# Editing a nanobody against ribosomal silencing factor RsfS

The target is ribosomal silencing factor RsfS from Spirochaetaceae.

Target sequence: MENVVINDVLTLAKEIEGLKGSNTLALNLMEHCSWTSYFIITTCSSNAHLKGVVNEIRGKIHSMGYSIKQNRKNTGDSNWVLLDCGDFIIHLMNDELREYYNLEELWKDSEVVYSSSSNVS

Starting nanobody, numbered sequentially along the chain: EVQLQASGGGLVQPGGSLRLSCAASGIIGSIDIFSWYRQAPGKQREVVATILFDYITLYQDSVEGRFTISRDMAKNTVYLQMNSLKPEDTAVYFCNAHVSDDGLSNYWGQGTQVTVSS

Backbone model:
Amino acid sequence: MENVVINDVLTLAKEIEGLKGSNTLALNLMEHCSWTSYFIITTCSSNAHLKGVVNEIRGKIHSMGYSIKQNRKNTGDSNWVLLDCGDFIIHLMNDELREYYNLEELWKDSEVVYSSSSNVS
Amino acid sequence: EVQLQASGGGLVQPGGSLRLSCAASGIIGSIDIFSWYRQAPGKQREVVATILFDYITLYQDSVEGRFTISRDMAKNTVYLQMNSLKPEDTAVYFCNAHVSDDGLSNYWGQGTQVTVSS
Repeated sequence: MENVVINDVLTLAKEIEGLKGSNTLALNLMEHCSWTSYFIITTCSSNAHLKGVVNEIRGKIHSMGYSIKQNRKNTGDSNWVLLDCGDFIIHLMNDELREYYNLEELWKDSEVVYSSSSNVS
Repeated sequence: EVQLQASGGGLVQPGGSLRLSCAASGIIGSIDIFSWYRQAPGKQREVVATILFDYITLYQDSVEGRFTISRDMAKNTVYLQMNSLKPEDTAVYFCNAHVSDDGLSNYWGQGTQVTVSS
């Protein structure tokens, strides 16, 4: 059976791009992770931008029928926000943390199902 | 000084189990990502398992269902439970940690040898 969650992932990735999230990627993790099926990873230009994107997409997530699970990873002002929607997890970061954690390179053999940028050379 | 000390390797027969441990000391702040890598002779080092924070786990396809990564938040220690071991799991296993408040540095442990042979 096809995984209908991917259509929702693609929709959210496009929504995030429309809100000016940069270098937005979606990775298929079904072969690597039993916890979730997809990561959506995006870069925000500031904490205010990051909070604005979160506020806008929260309503979209709920309208698609997902709930955002509470987590305790953030302990102050957050430069890395994680929205755990069960079937997918959204990571919003600033540039510095995006480069430092480099989640997409760590698991680079995962299938890329969405990319907002072409090959950067 | 930050140090990652990996242990728990050894010689086992196919189908056996080992539990690797990697304790981080000298950390000021938090470890956001722990990973286990392995390197077999003549091969490049490859990621085997990753744990983000305390719960999001990812595995290489060849070990999924057989290996379990976990961590003890209080001890800054990551574990790799390796079950149903196969000869192709033979490698030196290394732990890696990404630390959030030490200049955004990642650290490597010394390897521990795992040998699966009858």

Nothing here is measured: all structures and effects on binding are computed predictions.

## CDR3 and the target's tyrosine pair

The first step is His98Val in the binder's CDR3. Our calculations indicate that it is neutral toward complex formation, so the starting design remains the template, the best design so far on which each step builds. Histidine and valine both rest against the target's Tyr100 and Tyr101, which suggests that this contact does not need the histidine ring.

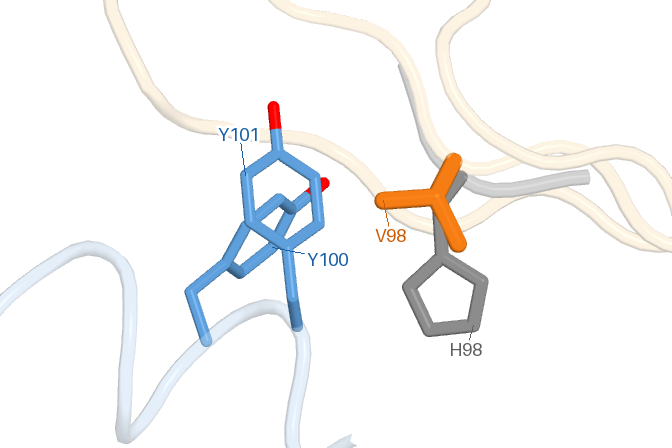
His98Val beside the target's Tyr100 and Tyr101, with the old side chain in gray, the new one in orange and target residues in blue. Dashes in these pictures mark polar contacts in a single prediction; the description keeps to bonds found in a majority of the models.

The next step combines Asp54Glu in CDR2 with His98Lys. Think of the pair as a predicted upgrade to binding; both edits enter the template. The binder's Asp54 has no lasting contact with the target, whereas glutamate, one carbon longer, forms a salt bridge with the target's Arg72. Lys98 keeps the contact with the tyrosine pair, whose rings can accommodate its long hydrocarbon stem. The salt bridge is a plausible source of the gain, but neither edit is tested alone.

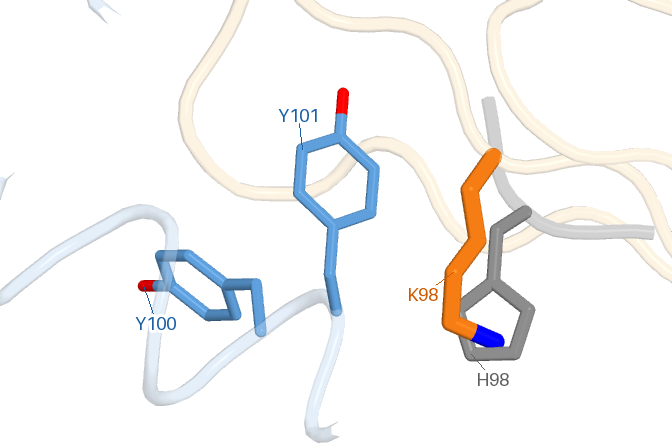
His98Lys with the target's Tyr100 and Tyr101.

## CDR1, CDR2 and the target's nonpolar surface

Should Ser35Thr in CDR1 and Leu58Phe in CDR2 be adopted, the target is predicted to be held far more weakly, so the template stands. In the template, the binder's Ser35 only grazes the target's Leu106, while Leu58 nestles against the target's His32, Cys33, Phe39 and Trp107. Both edits add bulk, and crowding is possible. However, the variant cannot be placed reliably on the target, so there are no new contacts to interpret.

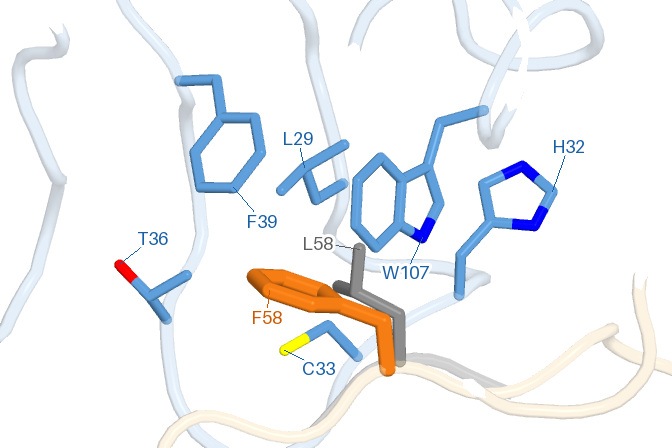
Leu58Phe with nearby target residues, including His32, Cys33, Phe39 and Trp107.

According to the prediction, the Ile33Met variant binds better than the template, and it takes over that role. In CDR1, the binder's Ile33 lies against the target's Trp80 and Tyr101. Methionine keeps Tyr101 and trades Trp80 for the target's Leu103. Being unbranched and flexible, it probably settles more comfortably into this nonpolar patch.

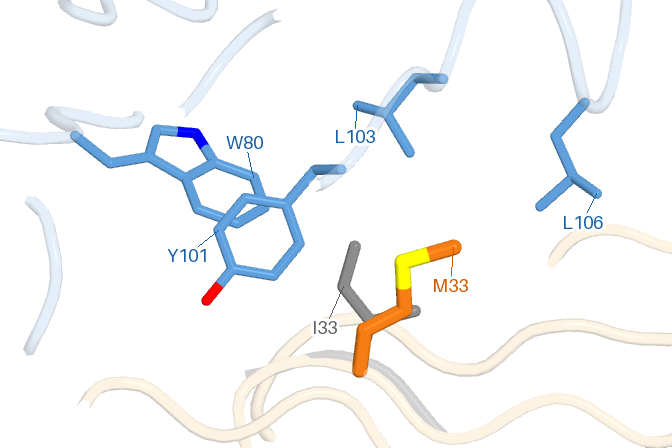
Ile33Met among the target's Trp80, Tyr101, Leu103 and Leu106.

Our calculations indicate that Thr57Ile in CDR2 with Leu104Tyr in CDR3 disfavors complex formation, and neither is kept. Either residue at binder position 57 merely brushes the target's His32, Cys33 and Trp35, so the extra hydrocarbon finds little to cover. Tyr104 meets the same target residues as leucine: Glu96, Leu97 and Tyr100. Elsewhere, the binder's Met33 and Leu52 both lose the target's Leu103, hinting at a disturbed fit.

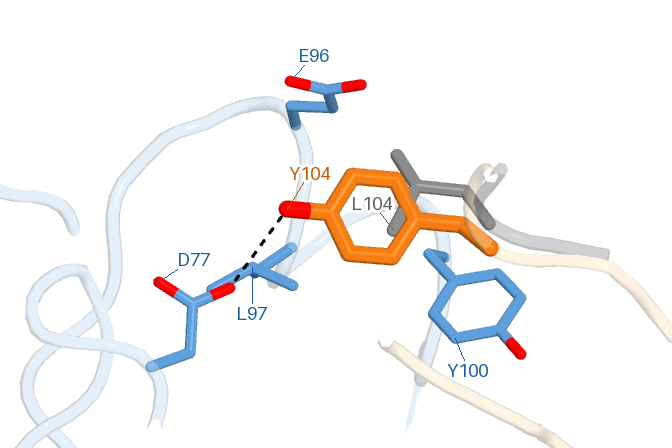
Leu104Tyr near the target's Glu96, Leu97 and Tyr100.

Think of Leu52Gln with Tyr55Arg, both in CDR2, as a predicted downgrade to binding; the template is unchanged. The binder's Leu52 sits against the target's Phe39 and Leu103, and polar glutamine exchanges Phe39 for Trp80. The binder's Tyr55 leans on the target's Trp35 and hydrogen-bonds to its Asp84. Arginine might seem a natural partner for that aspartate, yet it only skims Trp35. The salt bridge to the target's Arg72 also disappears. Complementary charges help little unless the geometry brings them together.

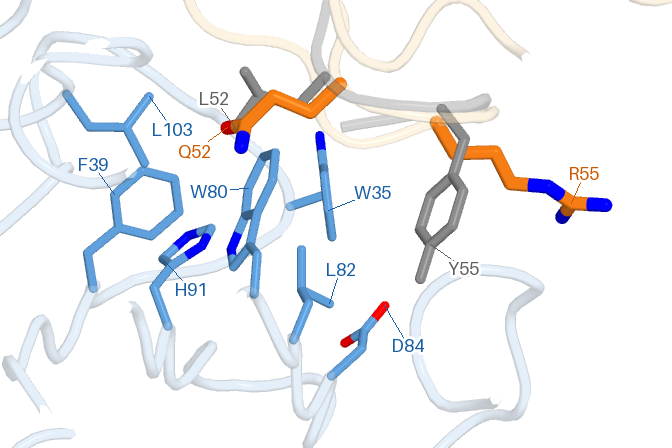
Leu52Gln and Tyr55Arg with target residues including Trp35, Phe39, Trp80, Asp84 and Leu103.

Should Thr57Ile be adopted along with Ser105Lys in CDR3, a weaker hold on the target is expected, and the pair is set aside. Ile57 again stays at the fringe. Binder position 105 hydrogen-bonds to the target's Tyr100 through its backbone, which lysine does just as serine does. Meanwhile, the binder's Tyr55 loses its hydrogen bond to the target's Asp84, and Leu52 slips from the target's Phe39 and Leu103 toward Trp80. Thr57Ile is common to two weaker variants, but its own effect is not isolated.

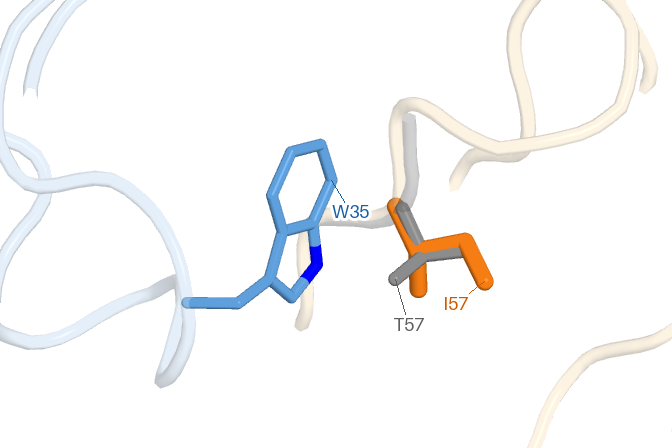
Thr57Ile beside the target's Trp35.

According to the prediction, the variant with Leu58Phe alone binds worse than the template, so leucine stays. In this template it touches the target's Leu29, Phe39 and Trp107. Phenylalanine keeps Trp107 but leaves the other two for the target's Leu106, and the binder's framework residues Tyr37 and Val47 lose their contacts with Leu106 and Trp107, respectively. The rigid ring seems to fit poorly where leucine sits, unsettling its neighbors.

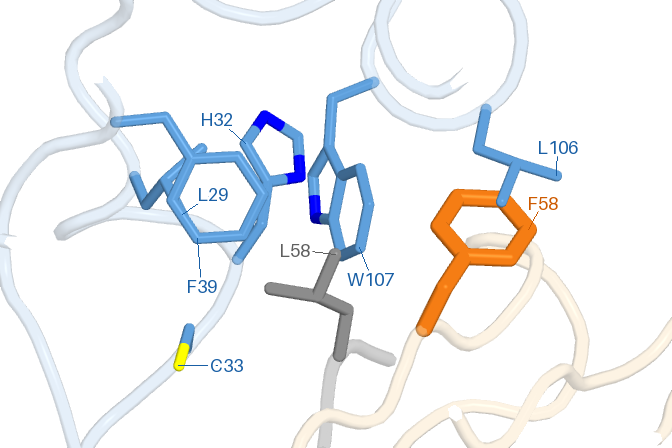
Leu58Phe among the target's Leu29, Phe39, Leu106 and Trp107.

## CDR3 and CDR2 against the target's aromatic residues

Our calculations indicate that Lys98Glu with Ser105His disfavors complex formation, so the template is retained. Glu98 still lies against the target's Tyr100 and Tyr101, and His105 keeps the backbone hydrogen bond to Tyr100. The binder's neighboring Val99, however, loses its own backbone bond to that tyrosine. A negative charge may suit the aromatic faces less than a positive or neutral side chain does, though the histidine could also be responsible.

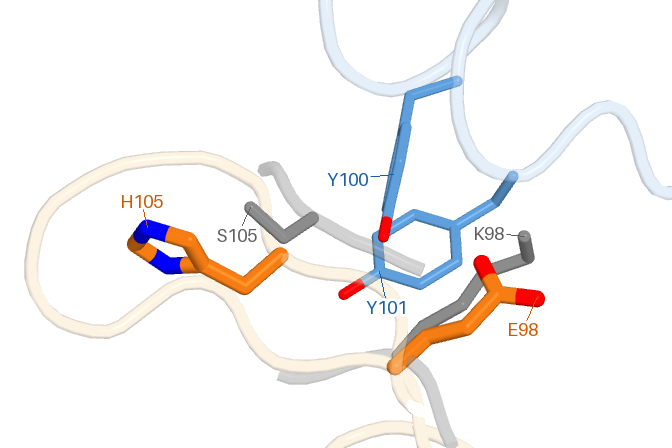
Lys98Glu and Ser105His with the target's Tyr100 and Tyr101.

Think of Ile56Met in CDR2 as a large predicted downgrade to binding; isoleucine remains. Both side chains contact the target's Trp35, Phe39, Leu82 and Ile89, so the immediate partners do not explain the drop. Farther away, the binder's Met33, Tyr37 and Thr50 lose the target's Leu103, Leu106 and Trp107, respectively. This pocket may prefer a compact, branched shape: the same substitution that helps at binder position 33 hurts here.

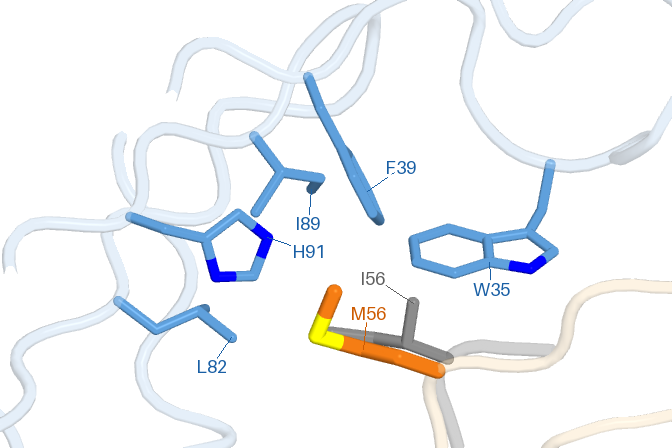
Ile56Met among the target's Trp35, Phe39, Leu82, Ile89 and His91.

Should Leu58Phe be adopted together with Leu104Val, the target is predicted to be held much more weakly, and both are discarded. Phe58 again leaves the target's Leu29 and Phe39. The shorter Val104 keeps the target's Tyr100 but no longer reaches Glu96 or Leu97. Since Leu58Phe alone costs less on the same template, leucine's reach at binder position 104 probably matters too.

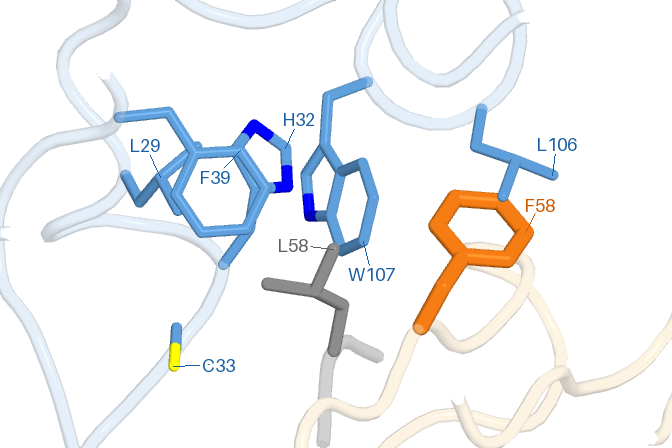
Leu58Phe with target residues including Leu29, Phe39, Leu106 and Trp107.

According to the prediction, the variant with Ile56Val and Leu58Asn binds far worse than the template, which stays in place. Val56 loses the target's Leu82 and Ile89 and picks up Trp107. Asn58 hydrogen-bonds to the backbone of the target's Leu106 but gives up Leu29 and Phe39, and the whole binder shifts. The new polar bond apparently cannot repay the lost nonpolar contact.

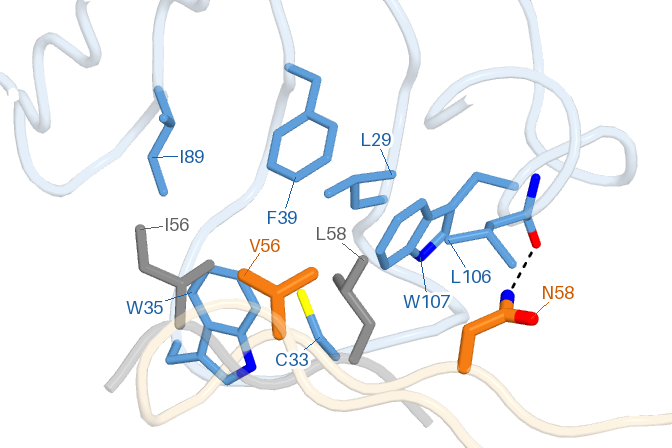
Ile56Val and Leu58Asn with target residues including Phe39, Ile89, Leu106 and Trp107.

## Around the target's Arg72 loop

Our calculations indicate that Phe53Leu in CDR2 with Asn106Ala in CDR3 favors complex formation, and this variant becomes the template. Leu53 keeps phenylalanine's contacts with the target's Lys73, Trp80 and Leu82, and adds Asn71. CDR1 also engages: the backbone of the binder's Ile31 hydrogen-bonds to the target's Arg72, while the binder's Asp32 forms a salt bridge with that arginine and touches the target's Trp80. The smaller leucine may let this loop and CDR1 come together. Binder position 106 only grazes the target's Tyr100, before and after.

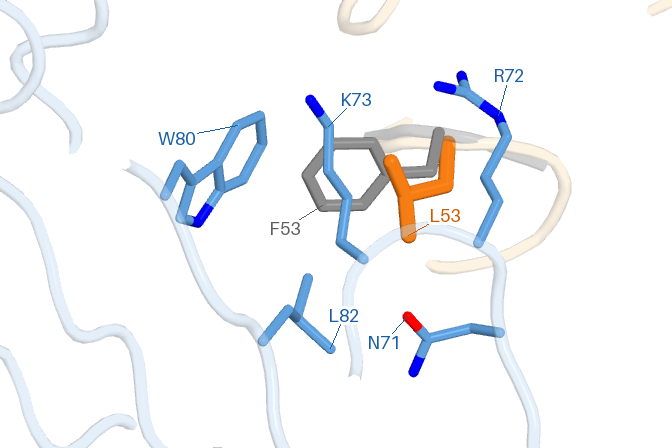
Phe53Leu with the target's Asn71, Arg72, Lys73, Trp80 and Leu82.

Think of Glu54Asp with Lys98Ala as a major predicted downgrade to binding; neither is carried forward. The shorter Asp54 loses the salt bridge to the target's Arg72. In this template Lys98 lies against the target's tyrosine pair and hydrogen-bonds to the backbone of Tyr100, whereas alanine contacts only the target's Trp80, with the binder docked differently. Removing both anchors at once leaves their separate contributions unclear.

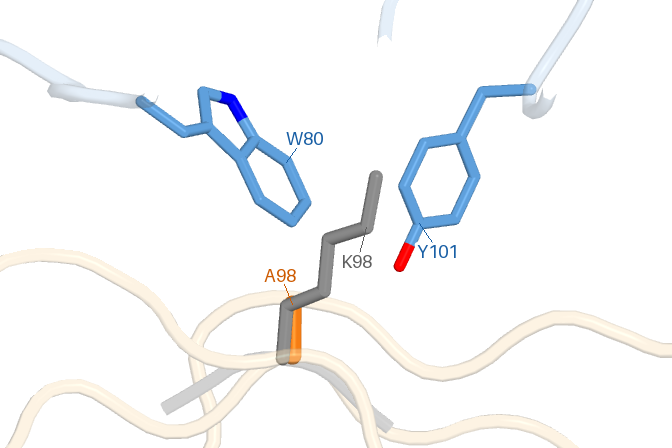
Lys98Ala with the target's Trp80 and Tyr101, the old binder laid onto the new pose.

Should Ile56Val and Ser100Arg be adopted, the target is predicted to be held about equally tightly, so the template stays. Val56 loses the target's Leu82 but retains Trp35, Phe39 and Ile89. In CDR3, Ser100 makes only glancing contact, while arginine reaches the target's Leu97. Valine thus looks tolerable, which points to Asn58 as the larger problem in the earlier pairing, although the template differs and Arg100 may be compensating here.

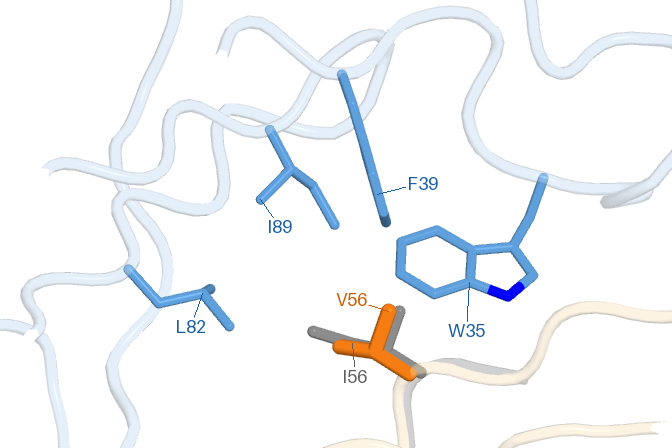
Ile56Val among the target's Trp35, Phe39, Leu82 and Ile89.

According to the prediction, the Leu53Phe variant binds worse than the template, so leucine is kept. Restoring the ring removes the contact with the target's Asn71. The binder's Ile31 also loses its backbone bond to the target's Arg72, and Asp32 leaves the target's Trp80. Because the binder's Ala106 is unchanged, this step shows that Leu53 helps in its own right.

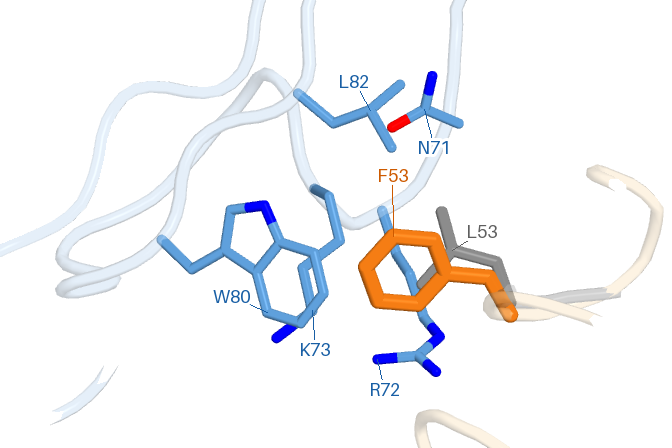
Leu53Phe with the target's Asn71, Arg72, Lys73, Trp80 and Leu82.

Our calculations indicate that Leu52Asp with Glu54Asp strongly disfavors complex formation, and the template stands. No dependable binding arrangement emerges, so any explanation rests on the old contacts. Asp52 would place a charge against the target's nonpolar Phe39 and Leu103, and Asp54 would shorten the side chain that reaches the target's Arg72.

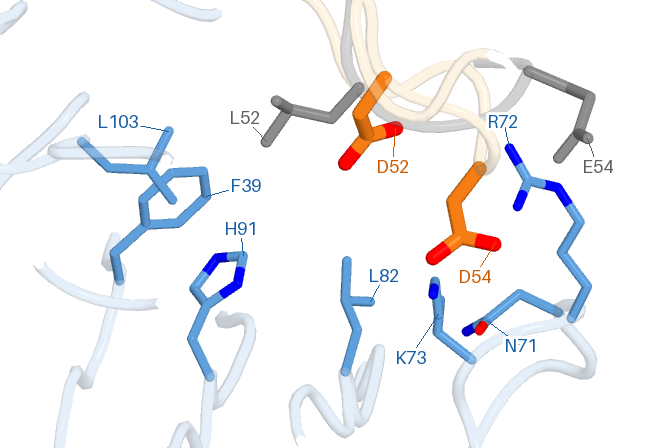
Leu52Asp and Glu54Asp with target residues including Phe39, Arg72 and Leu103, the variant laid onto the earlier design's pose.

## The interface as a whole

The best design carries Ile33Met, Phe53Leu, Asp54Glu, His98Lys and Asn106Ala. It is predicted to bind far better than the starting nanobody, with a confidently modelled interface.

Final sequence: EVQLQASGGGLVQPGGSLRLSCAASGIIGSIDMFSWYRQAPGKQREVVATILLEYITLYQDSVEGRFTISRDMAKNTVYLQMNSLKPEDTAVYFCNAKVSDDGLSAYWGQGTQVTVSS

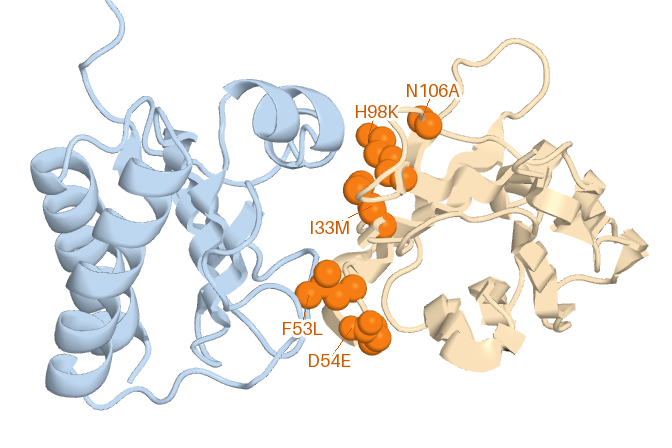
The whole final complex, with the target in pale blue, the binder in pale orange and side chains that differ from the start as orange spheres.

The predictions favor a nonpolar center with closely fitted side chains. The binder's Leu52, Ile56 and Leu58 surround the target's Phe39, flexible Met33 meets the target's Tyr101 and Leu103, and framework residues Tyr37 and Val47 cover the target's Leu106 and Trp107. Position 56 appears to want a compact, branched residue.

Around that center, they favor leucine at binder position 53, with Asp32 and the long acidic Glu54 pairing with the target's Arg72, and Tyr55 bonding to the target's Asp84. CDR3 holds the target's Tyr100 through the backbone of Val99 and Ser105 and the side chains of Lys98 and Leu104, although position 98 tolerates some variation.

The predictions argue most directly against phenylalanine at binder positions 53 and 58 and methionine at 56. Paired edits also caution against polar residues at 52 or 58, arginine at 55, shorter side chains at 54 or 104, and alanine or glutamate at 98.